Researcher: Which surface of the target, a DUF4248 domain-containing protein from Bacteroidaceae, does this antibody Fv cover?

The target sequence is: MINGQKEQAEQEFRLRTYKKNELAMMYFPDVSKAAASRNFRRWIRNCPPMMKELDAMGYDKNRQYLLKAEVAVIVKHLGEPF

The starting Fv is: VH: QVQLVQSGAEVKKPGSSVKVSCKASGGDSDINNLSWVRQAPGQGLEWMGWINGYNIPTNYAQKFQGRVIITADESSNTAYMELNSLKSEDTAVYYCAKKVHYAGDDDDSNVVKFKVIWGQGTMVTVSS VL: DIVLTQTPLSLPVSLGDQASISCRSSQSLVGSNLESRFHWYLQKPGQSPKLLIYKVSNRDSGVPDRFSGSGSGTDFTLKISRVEAEDLGVYFCSQEDHSGRITFGAGTKLELK

A model of the two together, with the target as the first chain:
């Protein structure tokens, strides 16, 4: 069974620190990690109000993870990943 | 508080097109997490598609693929739904609806909550 | 696509009755947050729909505690412990799948006998 699914307890999306690739894969679960990361970066870049808020809190495009406060801003603009 | 105000009722002939607007104002009024849903007279709710952000690709219900175009204008915080090649079966009230996400308070600060805000609806009548 | 089947389609009641509305999903919603994408809406006569219960069991703000949602897997239930006149209208269950597509049940009309 390719990509076999196993029954698991209900999981709710939580606001916390995420690696950027981790959060990208949550928003784009059906593509490769590289494609998910490119798509996620494009989504952020194409939303000027979100970028303005992230920049105001010290968002660093080169950092490999997102702080809880940055994730809250992303979810505010993009909705929950799942 | 975010409010969604839709354009007024329209009467259209078969084969024509309609473009319904949905303006977000107040609170967190960016166009994101916004769906279009229609309801034919006496019938249930039918999801048509959604848009998230101003340049992000939209997602359409299979039934409407090729006939519906959903767009948004950042300068006016307005979403649009255009339905082409109208038929009498397209007579319905058309709603926009937006999910607004926020963090929980105090002990629930790690939990994402949301509200759903609906526009007032736009009646589109397709008749000869 | 996920199909939601509501029963009953019409539910005549007297004020003060207990009411129960069922929604069955064509696929199990257990696992990767599909239950977190299951909601109930109420559409009162002449109004837009309004969110009532989100993520199976959570009341939206301002919703009285006589409303409760429950269920898991394929079977979900909305209960009203004591029906009041303002509760009359059409109740819809909804599900959003992992691609963001939304499905609604056909609706259950709660109406006076």
């Amino acid at each position: 069974m390719i990509n076999g699914q196993k029954e698991q307890a209900e999981q709710e999306f939580r606001l916390r620190t995420y690696k950027k690739n981790e959060l990208a894969m949550m928003y784009f679960p059906d593509v490769s990690k590289a494609a998910a990361s490119r798509n996620f970066r494009r989504w952020i870049r194409n939303c000027p109000p979100m970028m303005k808020e992230l920049d105001a809190m010290g968002y660093d495009k080169n950092r490999q993870y997102l702080l809880k406060a940055e994730v809250a801003v992303i979810v505010k603009h993009l909705g929950e990943p799942f | 508080q975010v409010q969604l105000v839709q354009s007024g009722a329209e009467v259209k002939k078969p084969g024509s097109s309609v473009k319904v607007s949905c303006k977000a104002s107040g609170g967190d009024s960016d166009i994101n997490n916004l769906s279009w849903v229609r309801q034919a007279p006496g019938q249930g709710l039918e999801w048509m598609g959604w848009i998230n952000g101003y340049n992000i690709p939209t997602n359409y219900a299979q039934k409407f693929q090729g006939r519906v175009i959903i767009t948004a204008d950042e300068s006016s915080n307005t979403a649009y739904m255009e339905l082409n090649s109208l038929k009498s079966e397209d007579t319905a009230v058309y709603y926009c609806a937006k999910k607004v996400h926020y963090a929980g308070d105090d002990d629930d600060s790690n939990v994402v909550k949301f509200k759903v805000i609906w526009g007032q609806g736009t009646m589109v009548t397709v008749s000869s | 696509d996920i199909v939601l089947t509501q029963t009953p389609l019409s539910l005549p009641v007297s004020l003060g009755d207990q009411a129960s509305i069922s929604c069955r999903s064509s696929q199990s919603l257990v696992g990767s947050n599909l239950e977190s994408r299951f909601h109930w809406y109420l559409q009162k006569p002449g109004q837009s729909p309004k969110l009532l219960i989100y993520k199976v069991s959570n009341r939206d703000s301002g919703v009285p505690d006589r409303f409760s949602g429950s269920g898991s897997g394929t079977d979900f239930t909305l209960k009203i412990s004591r029906v009041e006149a303002e509760d009359l209208g059409v109740y819809f269950c909804s599900q959003e799948d992992h691609s963001g597509r939304i499905t609604f049940g056909a609706g259950t009309k709660l109406e006076l006998k």

Modeller: VH covers the helical region around Trp43 and Pro49, the stretch from Lys68 to Glu80, and the loop bearing Phe13 and Leu15. VL mainly meets the tail, Glu80 to Phe82. Antibody residues carry a VH or VL label here, target residues carry none, and numbering is sequential along each chain. All structures and outcomes are computed predictions, not measurements. Each mutant is compared with the parent, the best design so far.

Researcher: What does VH p.Ser109Leu do in CDR-H3?

Modeller: Predicted binding is reduced. The serine hydrogen-bonds to Lys68, which a leucine side chain cannot do. The mutant has no reliable pose, so that explanation is tentative.

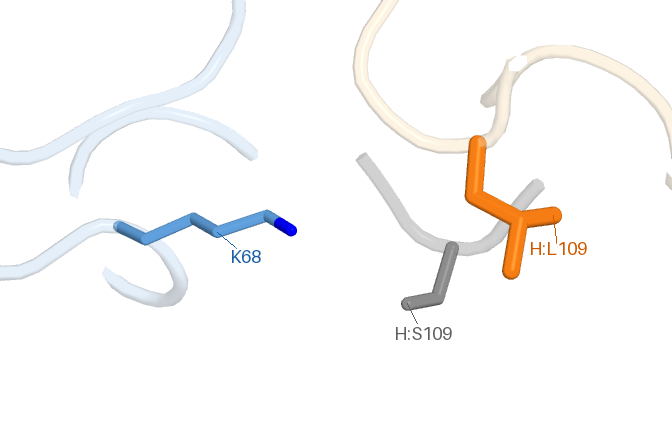
VH p.Ser109Leu beside Lys68, with the old side chain gray, the new one orange and the target blue. Each close-up shows one of several predicted models, with close polar atoms joined by dashes; the text counts only contacts that most of the models share.

Researcher: And VH p.Asn33Trp in CDR-H1?

Modeller: It underperforms in silico. The asparagine only grazes Lys76 through Gly79. Tryptophan may be too bulky here, but its placement is uncertain.

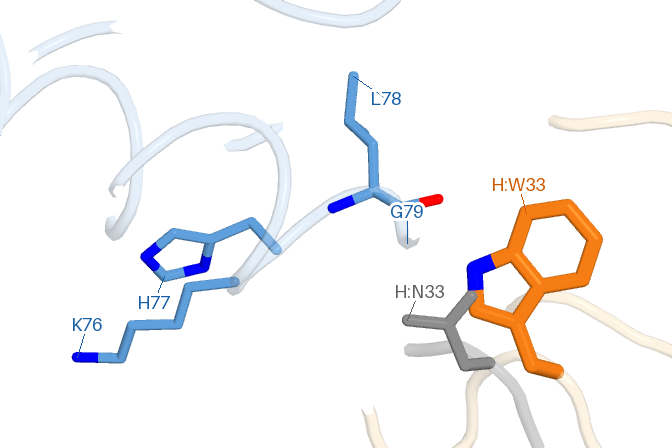
VH p.Asn33Trp with target residues Lys76 through Gly79.

Researcher: How does VH p.Asn52Leu in CDR-H2 fare?

Modeller: The modelled interaction gets much stronger, and this mutant becomes the parent. Where asparagine merely brushes His77 and Leu78, leucine rests against Trp43 and Leu78, probably a better match for that nonpolar patch. VH Asn33 and VH Asn55 gain hydrogen bonds to the backbones of His77 and Asn46, respectively, and framework residue VH Glu74 reaches Pro49. VL Asn33 loses its contact with Phe82.

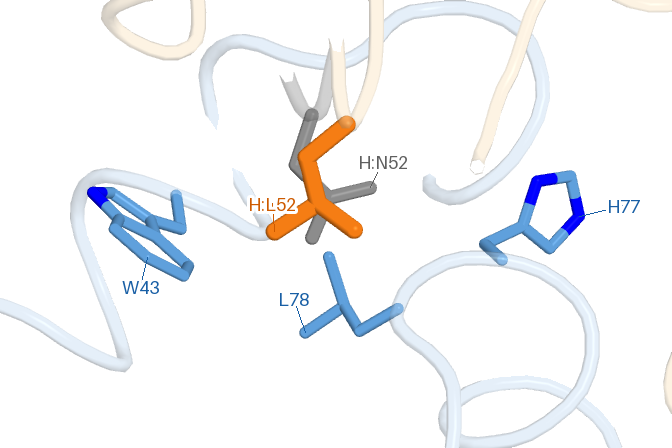
VH p.Asn52Leu with target Trp43, His77 and Leu78.

Researcher: What about VH p.Tyr54Leu in the same loop?

Modeller: It is predicted to be strongly deleterious. The tyrosine lies against Pro49, and aromatic rings often pair well with proline. Losing that pairing may be the cause, though the mutant cannot be placed with confidence.

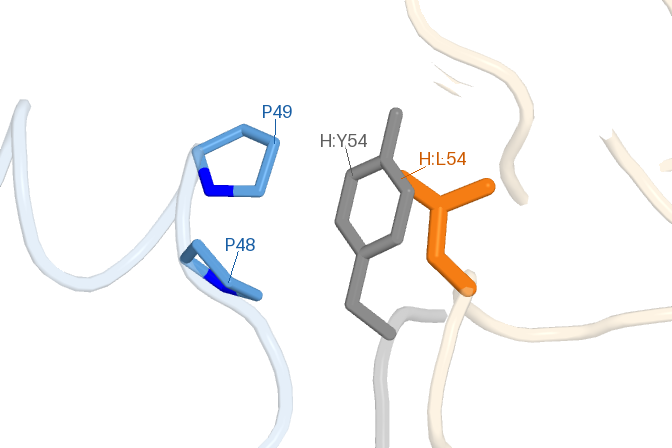
VH p.Tyr54Leu with target Pro48 and Pro49.

Researcher: What does VH p.Asn33Trp do on this parent?

Modeller: Predicted binding is greatly reduced. The asparagine now hydrogen-bonds to the His77 backbone, so tryptophan plausibly costs that bond as well as crowding the site. Again, no dependable pose emerges.

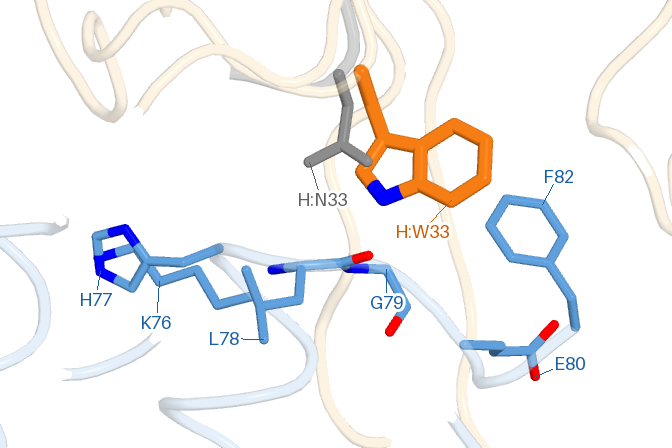
VH p.Asn33Trp with target Lys76 through Glu80, and Phe82.

Researcher: And VL p.His98Ile in CDR-L3?

Modeller: It is computed to be favorable and is carried forward. Histidine touches Phe82 and hydrogen-bonds to its backbone. Isoleucine gives up the bond but contacts both Pro29 and Phe82, suggesting that nonpolar packing matters more here. VL Asn33 and VL Leu34 also settle against Phe82, and VL Asn33 bonds to the Pro81 backbone.

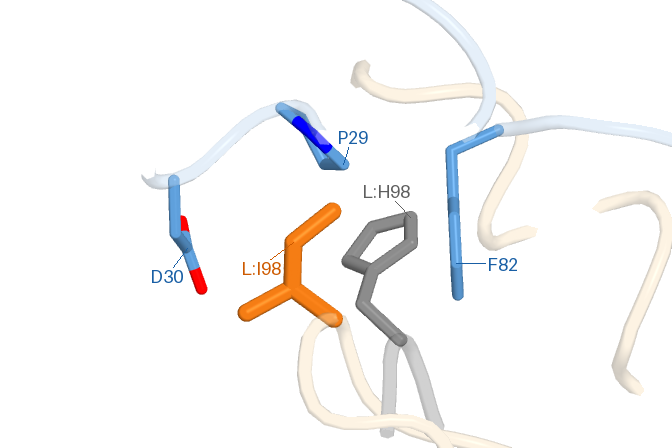
VL p.His98Ile with target Pro29, Asp30 and Phe82.

Researcher: What happens with VL p.Ile98Glu?

Modeller: The modelled interaction gets much weaker. Glutamate loses Pro29 and scarcely reaches Phe82. The pose shifts, VL Asn33 loses its Pro81 bond, and VL Leu34 leaves Phe82. A charged carboxylate seems poorly suited to these two nonpolar rings.

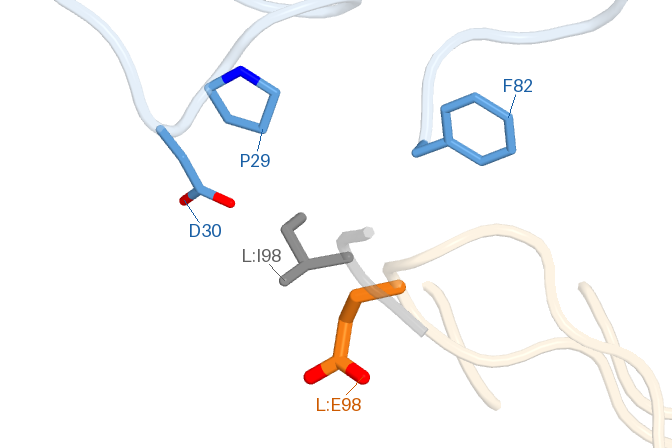
VL p.Ile98Glu with target Pro29, Asp30 and Phe82.

Researcher: How about VL p.Asn33Arg in CDR-L1?

Modeller: Predicted binding is essentially unchanged, so the parent stays. Arginine keeps the Phe82 contact without the asparagine's hydrogen bonds to Glu80 and the Pro81 backbone, which suggests those bonds add little overall.

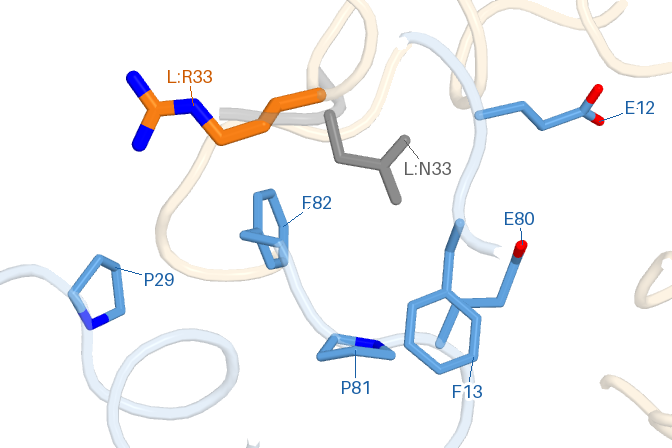
VL p.Asn33Arg with target residues including Glu80, Pro81 and Phe82.

Researcher: And VH p.Val112Phe in CDR-H3?

Modeller: It underperforms badly in silico. Both side chains contact Phe13, Leu15, Val75 and Glu80, while VH Asn110 adds packing against Leu15 and VH Val111 against Glu12. The contacts do not explain the loss, although the larger ring might strain a site that fits valine.

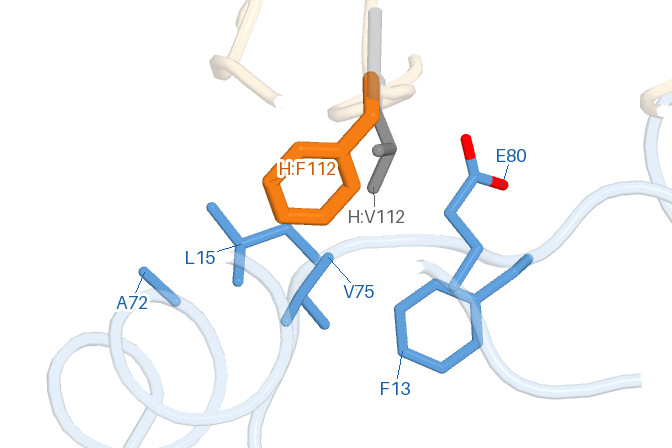
VH p.Val112Phe with target Phe13, Leu15, Ala72, Val75 and Glu80.

Researcher: What comes of VL p.Leu34Ile in CDR-L1?

Modeller: It is computed to be unfavorable. Leucine sits against Phe82, whereas isoleucine only skims it, and VL Asn33 loses that contact too. Branching closer to the backbone probably fits the ring less well.

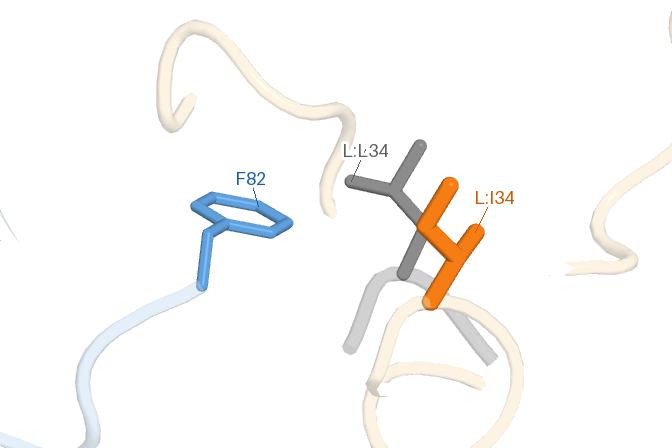
VL p.Leu34Ile with target Phe82.

Researcher: And VL p.Ser36Ile, further along that loop?

Modeller: Predicted binding is reduced. Serine lightly touches Glu80, and isoleucine finds no consistent partner. VL Asn33 and VL Leu34 come off Phe82, the former also losing its Pro81 bond, and VL Glu35 approaches the like-charged Glu80. These changes apparently outweigh a new contact between VH Asn32 and His77 and a bond from VL Ser32 to the Phe82 backbone.

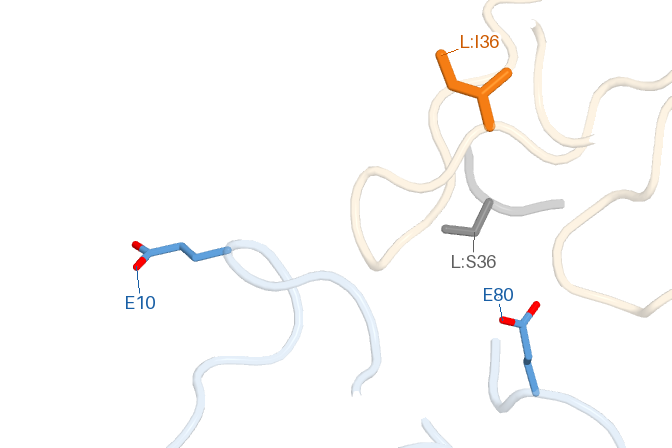
VL p.Ser36Ile with target Glu10 and Glu80.

Researcher: What about VL p.Ser32Thr, also in CDR-L1?

Modeller: The mutation is predicted to be deleterious. Threonine leans on Phe82, which serine hardly reaches, but VL Asn33 loses its Pro81 bond and Phe82 contact, and VL Ile98 loses Pro29. The added methyl may displace better-placed neighbors.

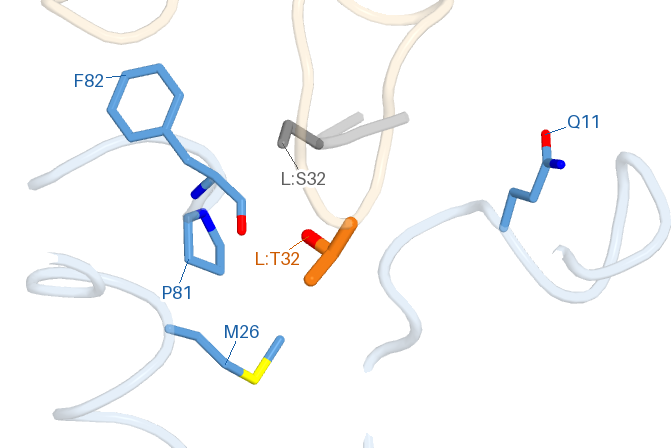
VL p.Ser32Thr, with the old binder laid onto the new pose, and target Gln11, Met26, Pro81 and Phe82.

Researcher: How does VH p.Val111Phe in CDR-H3 compare?

Modeller: It is predicted to be neutral and is not kept. Valine brushes Arg14 and Leu15, while phenylalanine lies against Glu12 and Arg14, and VL Lys55 gains a salt bridge to Glu12. Contacts with these flexible, charged side chains may be worth little.

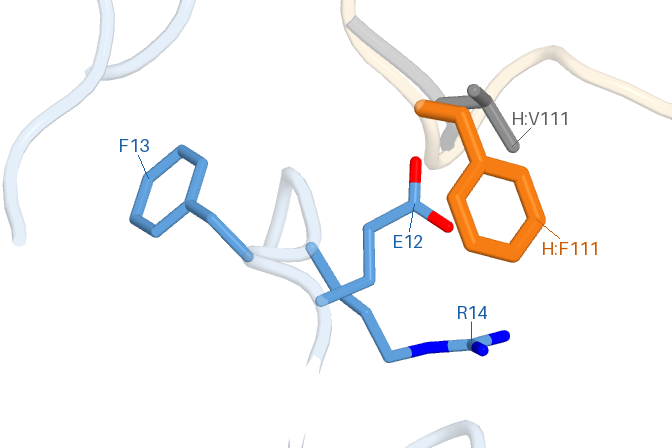
VH p.Val111Phe with target Glu12, Phe13 and Arg14.

Researcher: And VL p.Gly100Arg in CDR-L3?

Modeller: It outperforms the parent in silico and replaces it. Glycine makes only glancing contact with Phe82. Arginine lies against both Trp43 and Phe82 and hydrogen-bonds to the Tyr27 backbone. Its length and polar tip probably let it cover aromatic surface while reaching a carbonyl.

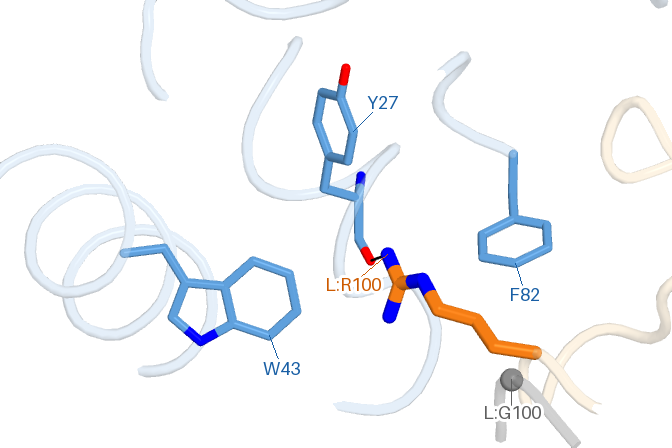
VL p.Gly100Arg with target Tyr27, Trp43 and Phe82.

Researcher: What does VH p.Asp30Pro do in CDR-H1?

Modeller: It is computed to be highly unfavorable. Aspartate rests on Pro49, but proline makes no lasting contact. VH Asn33 and VH Asn55 lose their bonds to the target backbone, and VH Pro57 leaves Trp43, although VH Tyr54 gains Pro48 and VL Lys55 pairs with Glu12. Proline's constrained backbone may reshape the loop and disturb its neighbor.

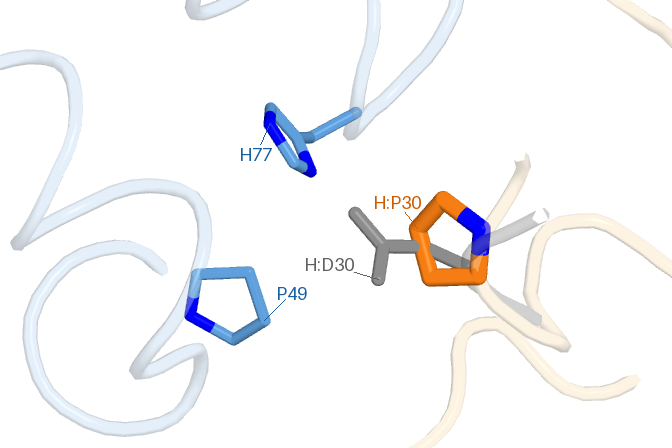
VH p.Asp30Pro with target Pro49 and His77.

Researcher: How about VL p.Arg100Ile?

Modeller: The modelled interaction gets weaker. Isoleucine retains Phe82 but loses Trp43 and the Tyr27 bond, and VL Asn33 no longer bonds to Glu80. A shorter, purely nonpolar side chain seems unable to span this site.

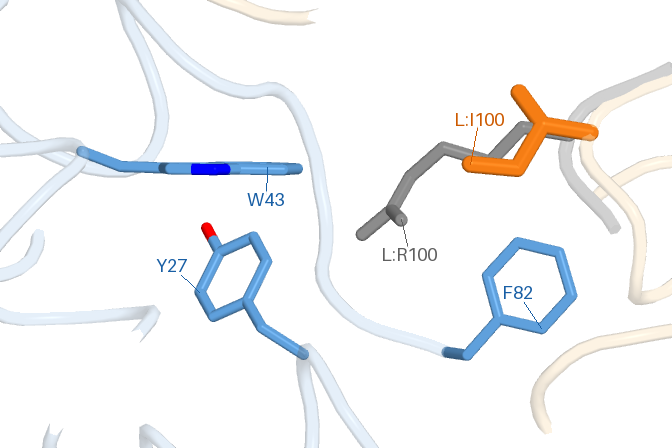
VL p.Arg100Ile with target Tyr27, Trp43 and Phe82.

Researcher: And VH p.Ile56Phe in CDR-H2?

Modeller: It underperforms in silico. Phenylalanine keeps the isoleucine's Trp43 contact and adds Cys47 and Leu78. VH Leu52 regains a Leu78 contact absent from this parent, while VH Glu74 loses Pro49. These changes, mostly gains, offer no clear explanation.

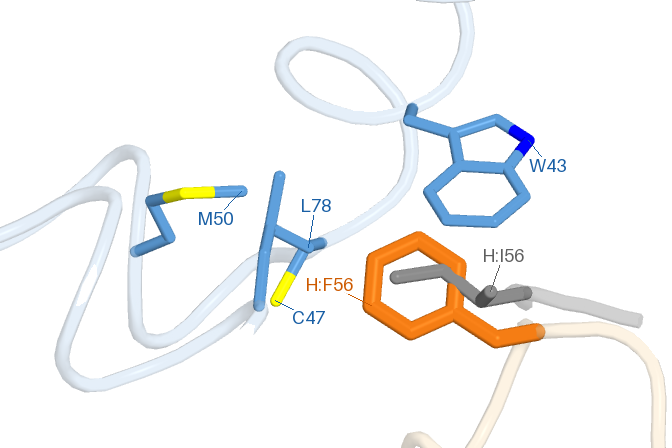
VH p.Ile56Phe with target Trp43, Cys47, Met50 and Leu78.

Researcher: What happens with VH p.Asn110Asp in CDR-H3?

Modeller: Predicted binding is about the same, and the parent stands. Both residues pair backbone to backbone with Leu15. Aspartate trades the Lys68 hydrogen bond for a salt bridge to Arg14 and packing against Leu15. VH Leu52 picks up Leu78, and VL Asn33 loses its Glu80 bond. The gains and losses plausibly cancel.

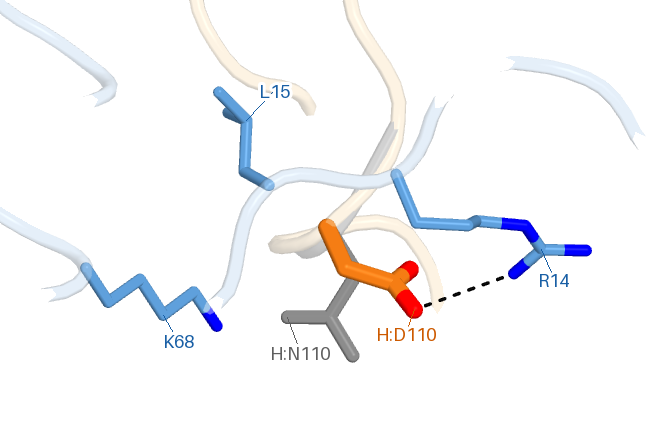
VH p.Asn110Asp with target Arg14, Leu15 and Lys68.

Researcher: Which design is best overall?

Modeller: The one carrying VH p.Asn52Leu, VL p.His98Ile and VL p.Gly100Arg. Its predicted binding is greatly improved over the start, and its interface is modelled with confidence.

Its sequence is: VH: QVQLVQSGAEVKKPGSSVKVSCKASGGDSDINNLSWVRQAPGQGLEWMGWILGYNIPTNYAQKFQGRVIITADESSNTAYMELNSLKSEDTAVYYCAKKVHYAGDDDDSNVVKFKVIWGQGTMVTVSS VL: DIVLTQTPLSLPVSLGDQASISCRSSQSLVGSNLESRFHWYLQKPGQSPKLLIYKVSNRDSGVPDRFSGSGSGTDFTLKISRVEAEDLGVYFCSQEDISRRITFGAGTKLELK

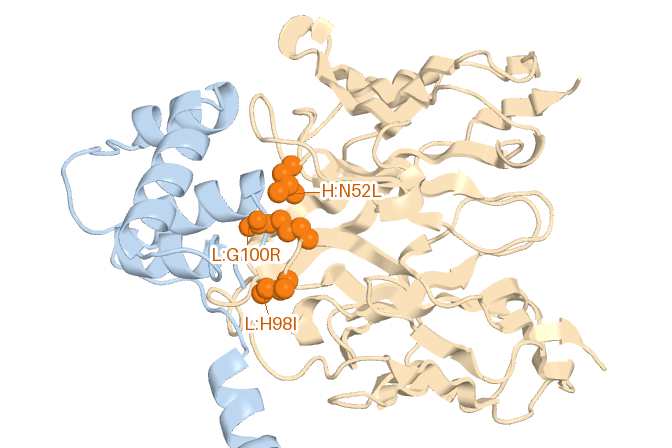
The whole final complex, with the target pale blue, the binder pale orange and side chains that differ from the start as orange spheres.

Researcher: So what does this target want from a binder?

Modeller: The predictions favor covering Trp43 and Phe82. That means an aliphatic leucine at VH 52 against Trp43, a nonpolar isoleucine at VL 98 against Pro29 and Phe82, and a long hydrogen-bond donor, arginine, at VL 100 to reach both aromatics and the Tyr27 backbone.

They also favor keeping VH Tyr54 and VH Asp30 on Pro49, VL Leu34 on Phe82, and the compact VH Val112 among Phe13, Leu15 and Val75. Small polar residues are preferred over the replacements tried at VH 33, VH 109, VL 32 and VL 36, while VL 33, VH 110 and VH 111 each tolerate a substitution without predicted gain.

The predictions argue against aromatic bulk at VH 33, VH 56 and VH 112, negative charge at VL 98, proline at VH 30, and beta-branched replacements that unsettle CDR-L1 around Phe82. Extra contacts alone do not ensure stronger predicted binding, so favor side chains that fit their patch and leave their neighbors in place.